# Reading the interface between a minibinder and a STAS domain

A leucine at the end of a target helix offers a binder two things at once: a greasy side chain to lean against and a backbone available for hydrogen bonding. It belongs to a STAS domain-containing protein from an unclassified Actinomycetospora, paired here with a 65-residue minibinder.

Target sequence: MTAPGDSAPSETSDGLRVTRSWESDRLVLVLRGDLDMDTLAIAQQEVTAAEGQAPPVLVLDLSQLAFVDSSGVRLVLLAQQEADDTSRRFAVRLGHGSTRRLFDMLGITARLEVLDDGEVSSP

Starting binder: SPLSREIRRTLYQLIRDFLREFGIPPEEFIRRADEYIEANGGEVTPAIASEVIPMLREYVRRAQQ

Here is the predicted structure of the unmutated complex.
Amino acid sequence: MTAPGDSAPSETSDGLRVTRSWESDRLVLVLRGDLDMDTLAIAQQEVTAAEGQAPPVLVLDLSQLAFVDSSGVRLVLLAQQEADDTSRRFAVRLGHGSTRRLFDMLGITARLEVLDDGEVSSP
Amino acid sequence: SPLSREIRRTLYQLIRDFLREFGIPPEEFIRRADEYIEANGGEVTPAIASEVIPMLREYVRRAQQ
């Protein structure tokens, strides 16, 4: 049972759901389920659509994923490149679990704007 | 080390998946990545992985031209 609200959930292939919502001036995509080779195309499609809205800030929230592999890293790297190419801001939420560990292992967390927790650590 | 092996496995999975998406055979780039790793001590650290990733992106760009 899902609550309708200020987001437009996208029903996608088995194992991945992407919801879109605004948090102030940030367009946030929350990914839930499994992000892998089988679901990457759906995730990329949703990111591309969000990029087409030219939000001042695009946020990929990966903290709710049950599973992520290198497909998630690829998605983020491409989104960062698009943001750089269009002079827009891109950030991620990684959480504190396996998604964060994956990104830390590849040394890319320090190259990204990470909005983890946010609730108490805002600048 | 166990951590170095895990990072290597994860990095090479990323390399293979990225190249497969673009229809590019992975063998030449994997040889380049192996050479880079050996030239830098043979251990795959997060720092080394973070250097290989831009090399991969450039390799794909050139293959698409």

That leucine, Leu106, lies with Met105, Ile108 and Arg111 on one side of the target's site, while a helix bearing Ser70, Val73, Arg74, Leu77 and Leu78 forms the other. The binder meets them with its first and third helices. All structures and outcomes here are computed, with the effect of each change inferred from a modelled complex rather than measured. Each step starts from the best design so far, the incumbent.

## Helix 1 and the rim of the site

Step 1 makes p.Glu6Gln + p.Glu51Ile, and the predicted effect is to reduce binding relative to the incumbent. On binder helix 1, position 6 keeps its contact with target Met105 but gives up a salt bridge to Arg101. On helix 3, position 51 loses its bridge to target Arg111 and finds no lasting replacement. Since the changes arrive together, neither can be blamed alone.

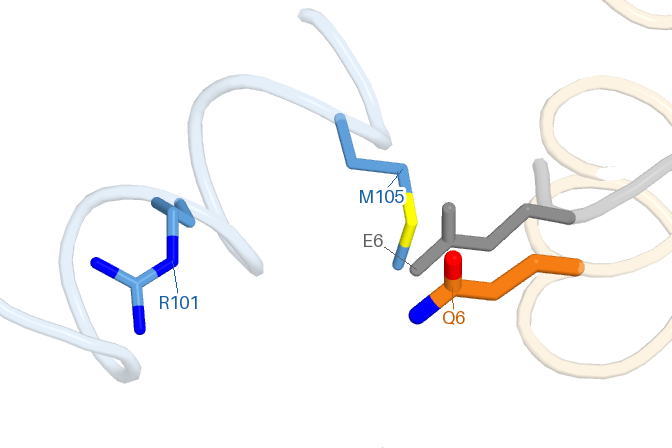
The p.Glu6Gln change, with the old side chain in gray, the new one in orange, and target Arg101 and Met105 in blue. These views use one predicted model apiece and draw its polar contacts as dashes; a bond that most other predictions lack is treated as absent in the text.

With p.Arg20Pro in place at step 2, the binder is predicted to underperform the incumbent. Neither residue makes a lasting contact with the target, so the cause probably lies within the binder. Proline lacks the backbone amide hydrogen that a helix needs, and it may distort helix 1.

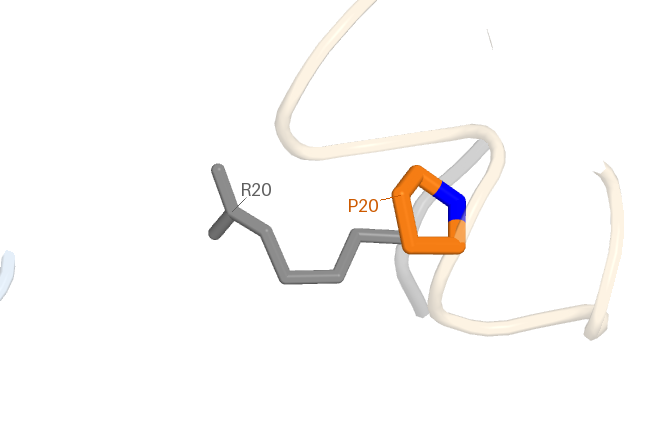
The p.Arg20Pro change, with the old binder laid onto the new pose and no target residue near enough to draw.

Step 3 brings p.Leu14Gln, and the binder's hold is expected to loosen sharply. Binder Leu14 rests against target Ser70, Val73 and Arg74, whereas the variant cannot be placed reliably on the target. Glutamine is similar in size but polar, and burying its amide without hydrogen-bond partners is probably costly.

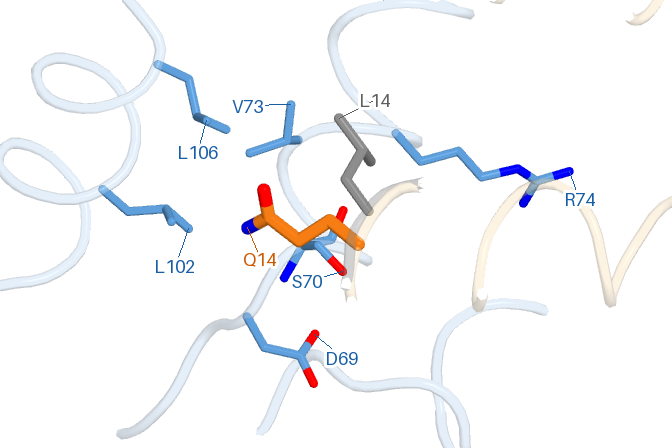
The p.Leu14Gln variant laid onto the earlier pose, near target Ser70, Val73, Arg74 and Leu106.

Step 4 tries p.Gln13Arg, which greatly reduces predicted binding. Binder Gln13 only grazes target Ser70, yet with arginine the model finds no convincing arrangement of the complex. So faint a contact does not explain the loss, though the large guanidinium group may be awkward here.

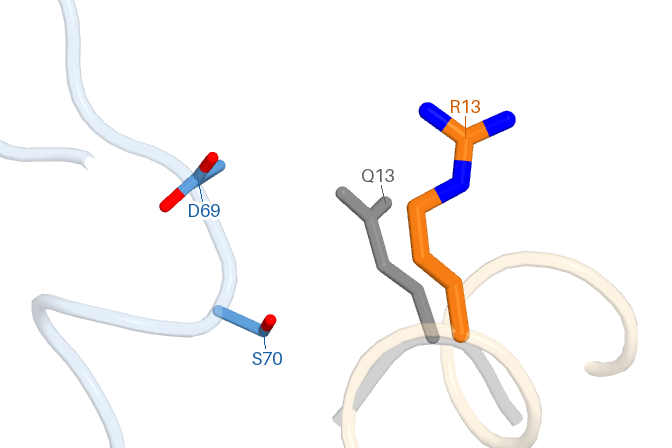
The p.Gln13Arg variant laid onto the earlier pose, beside target Asp69 and Ser70.

With p.Leu11Arg + p.Gln13Ala at step 5, the binder falls far behind the incumbent in the prediction. Binder Leu11 and Gln13 merely brush target Leu106 and Ser70, respectively, and the variant's placement is too uncertain to read. Leu11 may help pack the binder's own helices, where a charge would be unwelcome, but the alanine could also contribute.

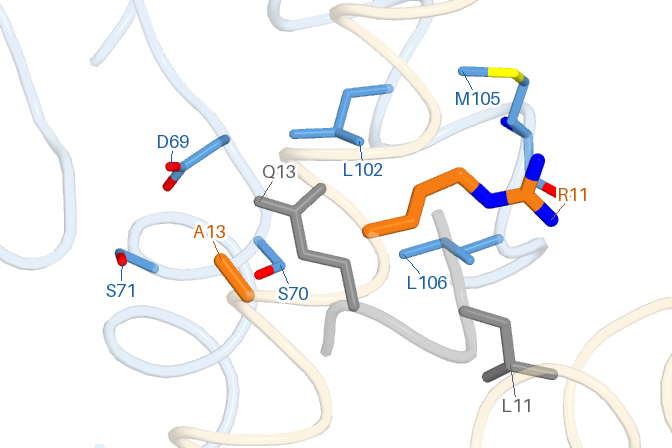
The p.Leu11Arg + p.Gln13Ala variant superposed on the earlier pose, near target Asp69, Ser70, Met105 and Leu106.

## Around target Met105, Arg111 and Arg74

Given p.Ile7Ser + p.Ser50Gln at step 6, the modelled hold loosens greatly. Binder Ile7 normally lies against target Met105. Binder Ser50 nestles against target Gly107 and uses its backbone to hydrogen-bond with Arg111 and the backbone of Leu106. The variant has no dependable docking position. Lost hydrophobic cover, crowding where the backbones approach, or both could be responsible.

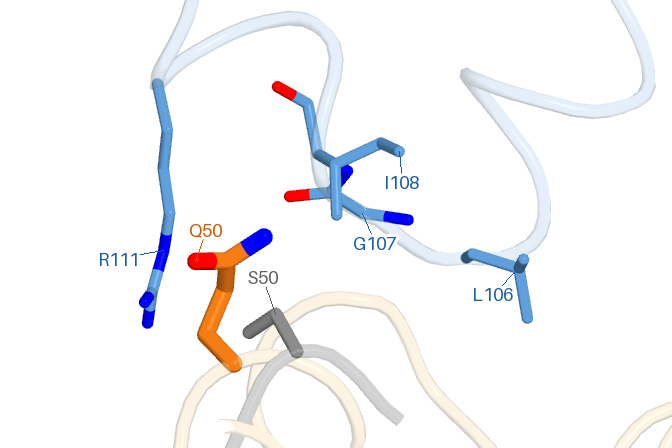
The p.Ser50Gln change laid onto the earlier pose, with target Leu106, Gly107, Ile108 and Arg111.

Step 7 makes p.Glu21Gln + p.Pro54Ala, and the predicted effect is to improve binding. Binder Glu21 hardly reaches target Arg74, but Gln21 hydrogen-bonds to it, a reminder that opposite charges do not guarantee a contact. Binder Ala54, like the proline, only skims target Arg111, while binder Ser50 now bonds to that arginine through its side chain instead of its backbone. The new bond at position 21 or a more regular helix 3 could account for the gain. Both changes carry forward.

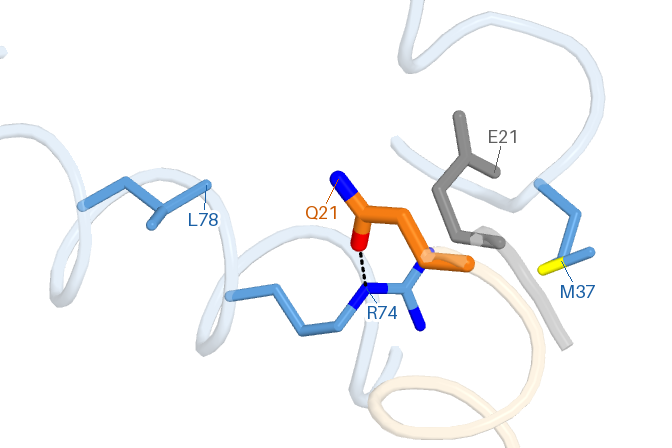
The p.Glu21Gln change with target Met37, Arg74 and Leu78.

With p.Pro46Ala + p.Ala54Lys at step 8, the binder is predicted to do far worse than the new incumbent. Binder Pro46 sits against target Met105, whereas alanine only brushes the stretch from Asp104 to Gly107. Binder Lys54 also brings a positive charge close to target Arg111. Weaker packing and repulsion plausibly outweigh a new backbone hydrogen bond from binder Asp17 to target Arg74.

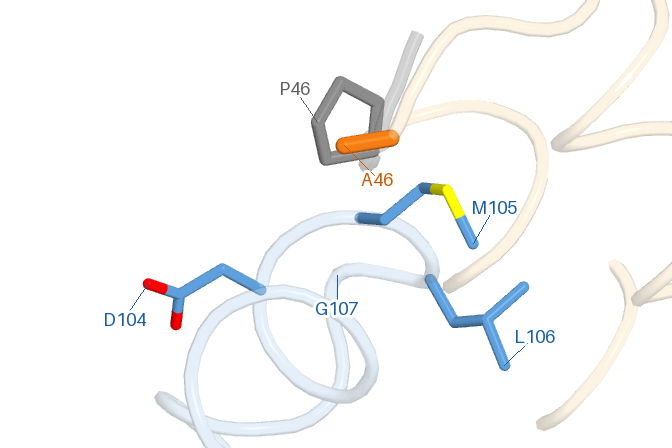
The p.Pro46Ala change with target Asp104, Met105, Leu106 and Gly107.

Step 9 introduces p.Leu14Ile + p.Arg61Gln, and the hold is expected to loosen markedly. In the incumbent, binder Leu14 contacts target Val73 and Arg74; isoleucine meets Ser70, Val73 and Leu106. Binder position 61 loses its faint touch on target Gln81 and Asp85, and binder Glu6 and Pro46 both come away from target Met105. Isoleucine branches nearer the backbone and may shift how the binder sits, although its effect is not isolated.

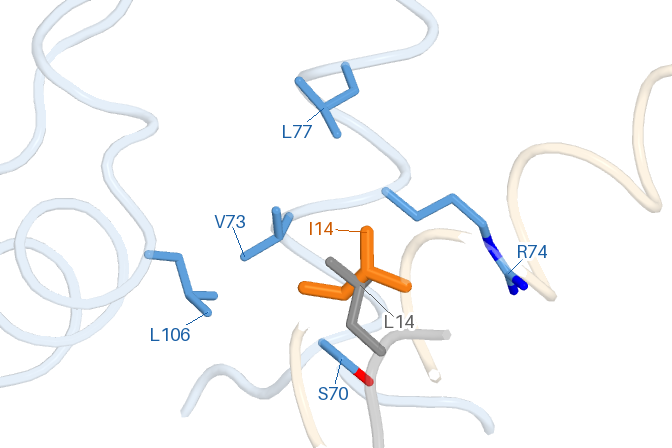
The p.Leu14Ile change among target Ser70, Val73, Arg74, Leu77 and Leu106.

## The Arg74 helix and the Arg111 edge

Step 10 makes p.Asp17Glu + p.Arg57Met, which improves predicted binding. Binder Asp17 simply leans on target Arg74. Glutamate, one carbon longer, keeps that contact and adds a salt bridge to it and a hydrogen bond to target Ser70. On helix 3, Met57 settles against target Leu77 and Gln81, which arginine only grazes. Longer reach and better hydrophobic packing are both plausible contributors, and the pair joins the incumbent.

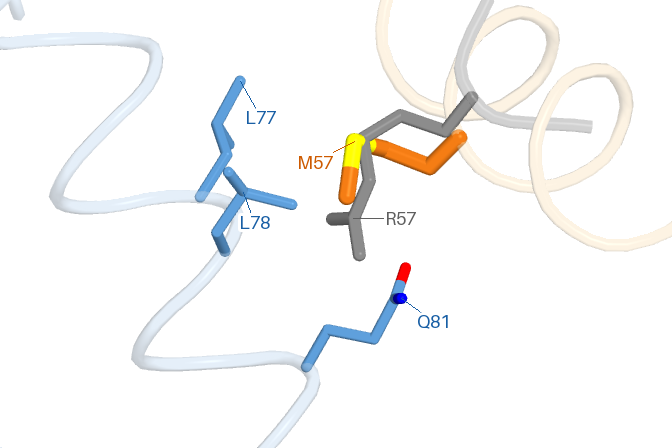
The p.Arg57Met change with target Leu77, Leu78 and Gln81.

With p.Glu51Trp at step 11, the binder roughly matches the incumbent in the prediction. The salt bridge to target Arg111 disappears and tryptophan finds no stable partner, so the bridge seems dispensable here. That hints that the loss in step 1 comes from p.Glu6Gln or from isoleucine itself, though the surrounding design differs. Glu51 stays.

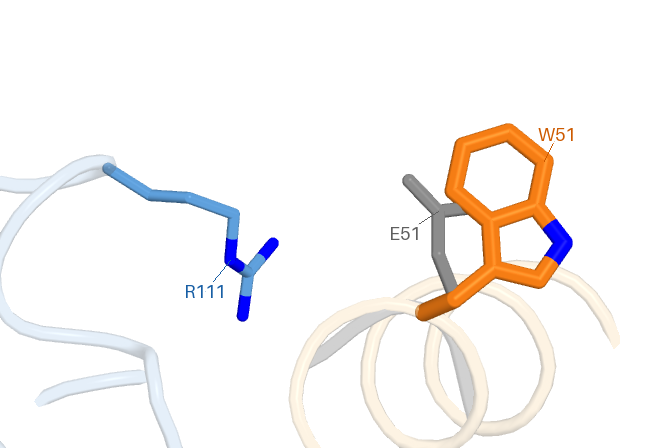
The p.Glu51Trp change beside target Arg111.

Once p.Phe18Thr is present at step 12, the binder's hold is predicted to tighten. Binder Phe18 spreads across target Arg74, Leu77 and Leu78, while threonine touches only Arg74. Meanwhile, binder Met57 trades its packing against target Gln81 for a backbone hydrogen bond to it. The contacts do not readily explain the gain, but removing the ring may let neighboring residues settle more comfortably. Thr18 is kept.

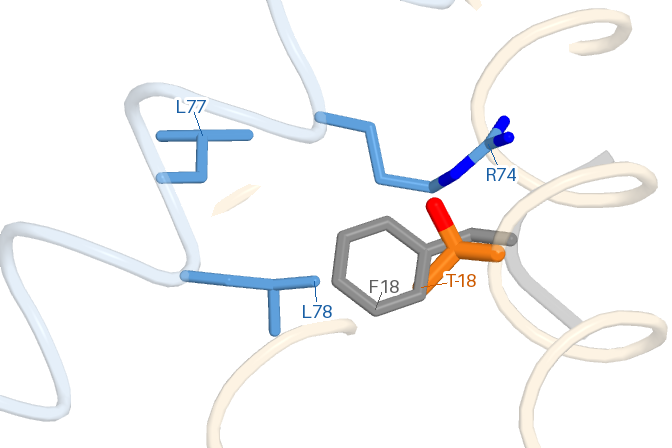
The p.Phe18Thr change with target Arg74, Leu77 and Leu78.

## The patch around target Leu77 and Leu106

Step 13 tries p.Leu11Ser, and the effect is a steep drop in predicted binding. Binder Leu11 has only glancing contact with target Leu106, yet the serine variant cannot be docked with any certainty. Unlike step 5, this isolates position 11. Both results fit the inference that the leucine supports the binder's own hydrophobic core.

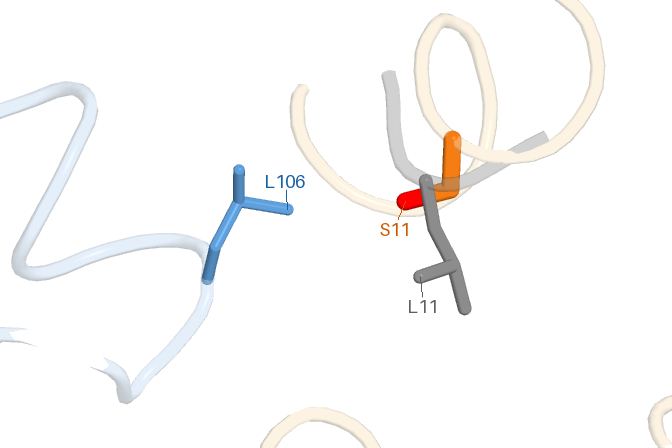
The p.Leu11Ser variant laid onto the earlier pose, near target Leu106.

With p.Pro46Thr + p.Ile53Trp at step 14, the binder is predicted to trail the incumbent by a wide margin. Binder Pro46 covers target Met105, and binder Ile53 fits among target Leu77, Leu106 and Ile108, linking both sides of the site. No trustworthy complex emerges for the variant. Tryptophan is probably too large for that space, though losing the proline may matter too.

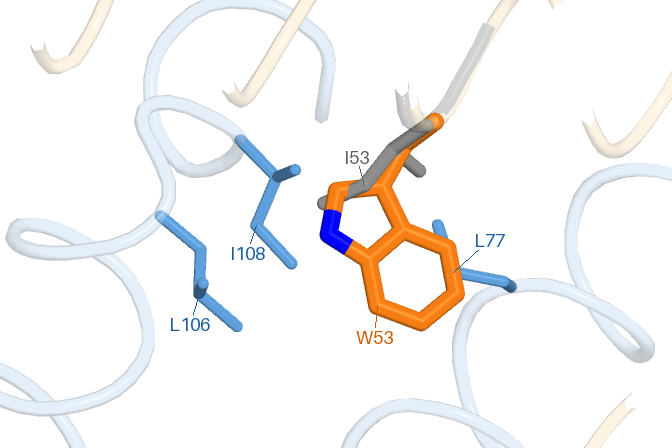
The p.Ile53Trp change laid onto the earlier pose, among target Leu77, Leu106 and Ile108.

Step 15 brings p.Gln21Trp + p.Met57Tyr, and the modelled hold becomes much looser. Binder Trp21 lies against target Arg74 but lacks glutamine's hydrogen bond. Binder Tyr57 retains target Leu77 while losing methionine's contacts with Leu78 and Gln81, and binder Ile53 parts from target Ile108. Rigid rings seem to follow this surface less well than flexible side chains, though either change could dominate.

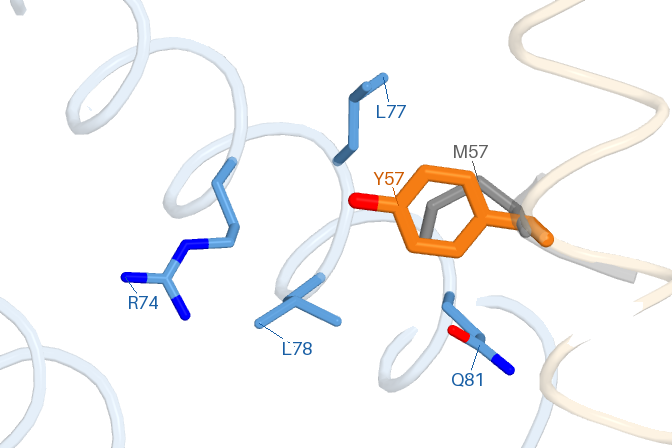
The p.Met57Tyr change with target Arg74, Leu77, Leu78 and Gln81.

## The charged flanks of helix 3

Step 16 makes p.Arg61Lys, which does essentially nothing to predicted binding. In the incumbent, binder Arg61 now forms a salt bridge with target Asp85, and lysine preserves it. Either positive group appears adequate, and Arg61 remains.

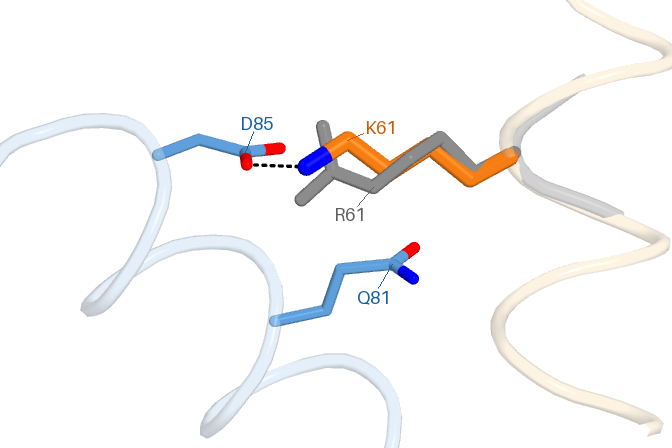
The p.Arg61Lys change with target Gln81 and Asp85.

With p.Gln13Lys + p.Glu51Asp at step 17, the binder is predicted to be about level with the incumbent. Binder Lys13 grazes target Ser70 as glutamine does, and binder Asp51 keeps the bridge to target Arg111, although binder Thr18 slips off target Arg74. Tolerance of lysine suggests that positive charge alone does not explain step 4. Neither change is kept.

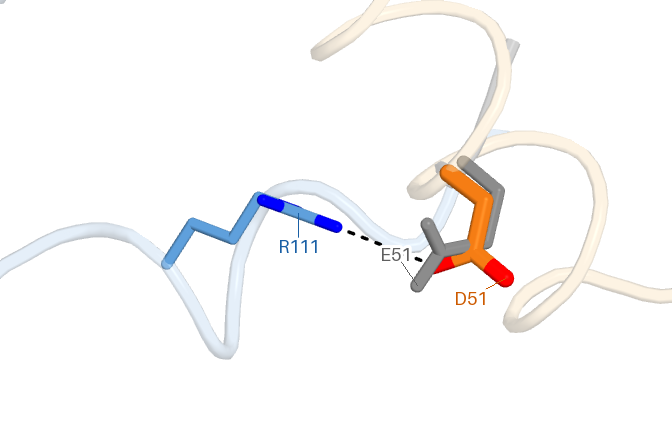
The p.Glu51Asp change beside target Arg111.

## The interface as a whole

The best design is the one from step 12, carrying p.Asp17Glu + p.Phe18Thr + p.Glu21Gln + p.Pro54Ala + p.Arg57Met. It is predicted to bind far better than the starting binder, and its interface is modelled with confidence.

Final binder: SPLSREIRRTLYQLIRETLRQFGIPPEEFIRRADEYIEANGGEVTPAIASEVIAMLMEYVRRAQQ

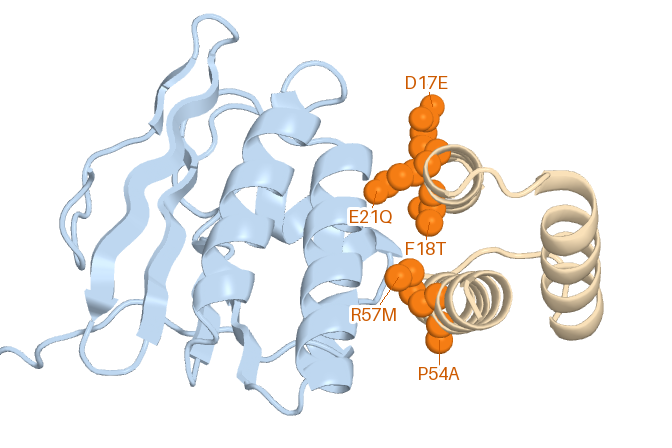
The final complex, with the target in pale blue, the binder in pale orange, and side chains that differ from the start as orange spheres.

The predictions favor a hydrophobic center built from moderately sized side chains. Binder Leu14 sits against target Val73, binder Ile53 spans target Leu77, Leu106 and Ile108, and the binder's flexible Met57 covers target Leu77 and Leu78. Binder Ile7, Thr10 and Pro46 gather around target Met105, while the small Ser50 lets the binder's backbone bond with that of target Leu106.

Around target Arg74, they favor a compact threonine at binder position 18 and a hydrogen-bonding glutamine at 21. Glutamate at 17 arrives in a favorable pair, but its contacts are not among the steady ones in the final model. The flanks appear more forgiving, with either positive residue serving at binder position 61 and the salt bridge at 51 apparently optional.

Within the binder, the predictions argue against polar replacements for Leu11 or Leu14, arginine at 13 and proline at 20. Less certainly, because the evidence comes from paired changes, they disfavor isoleucine at 14, lysine at 54, large aromatic rings at 21, 53 or 57, and replacing the residues that gather around target Met105.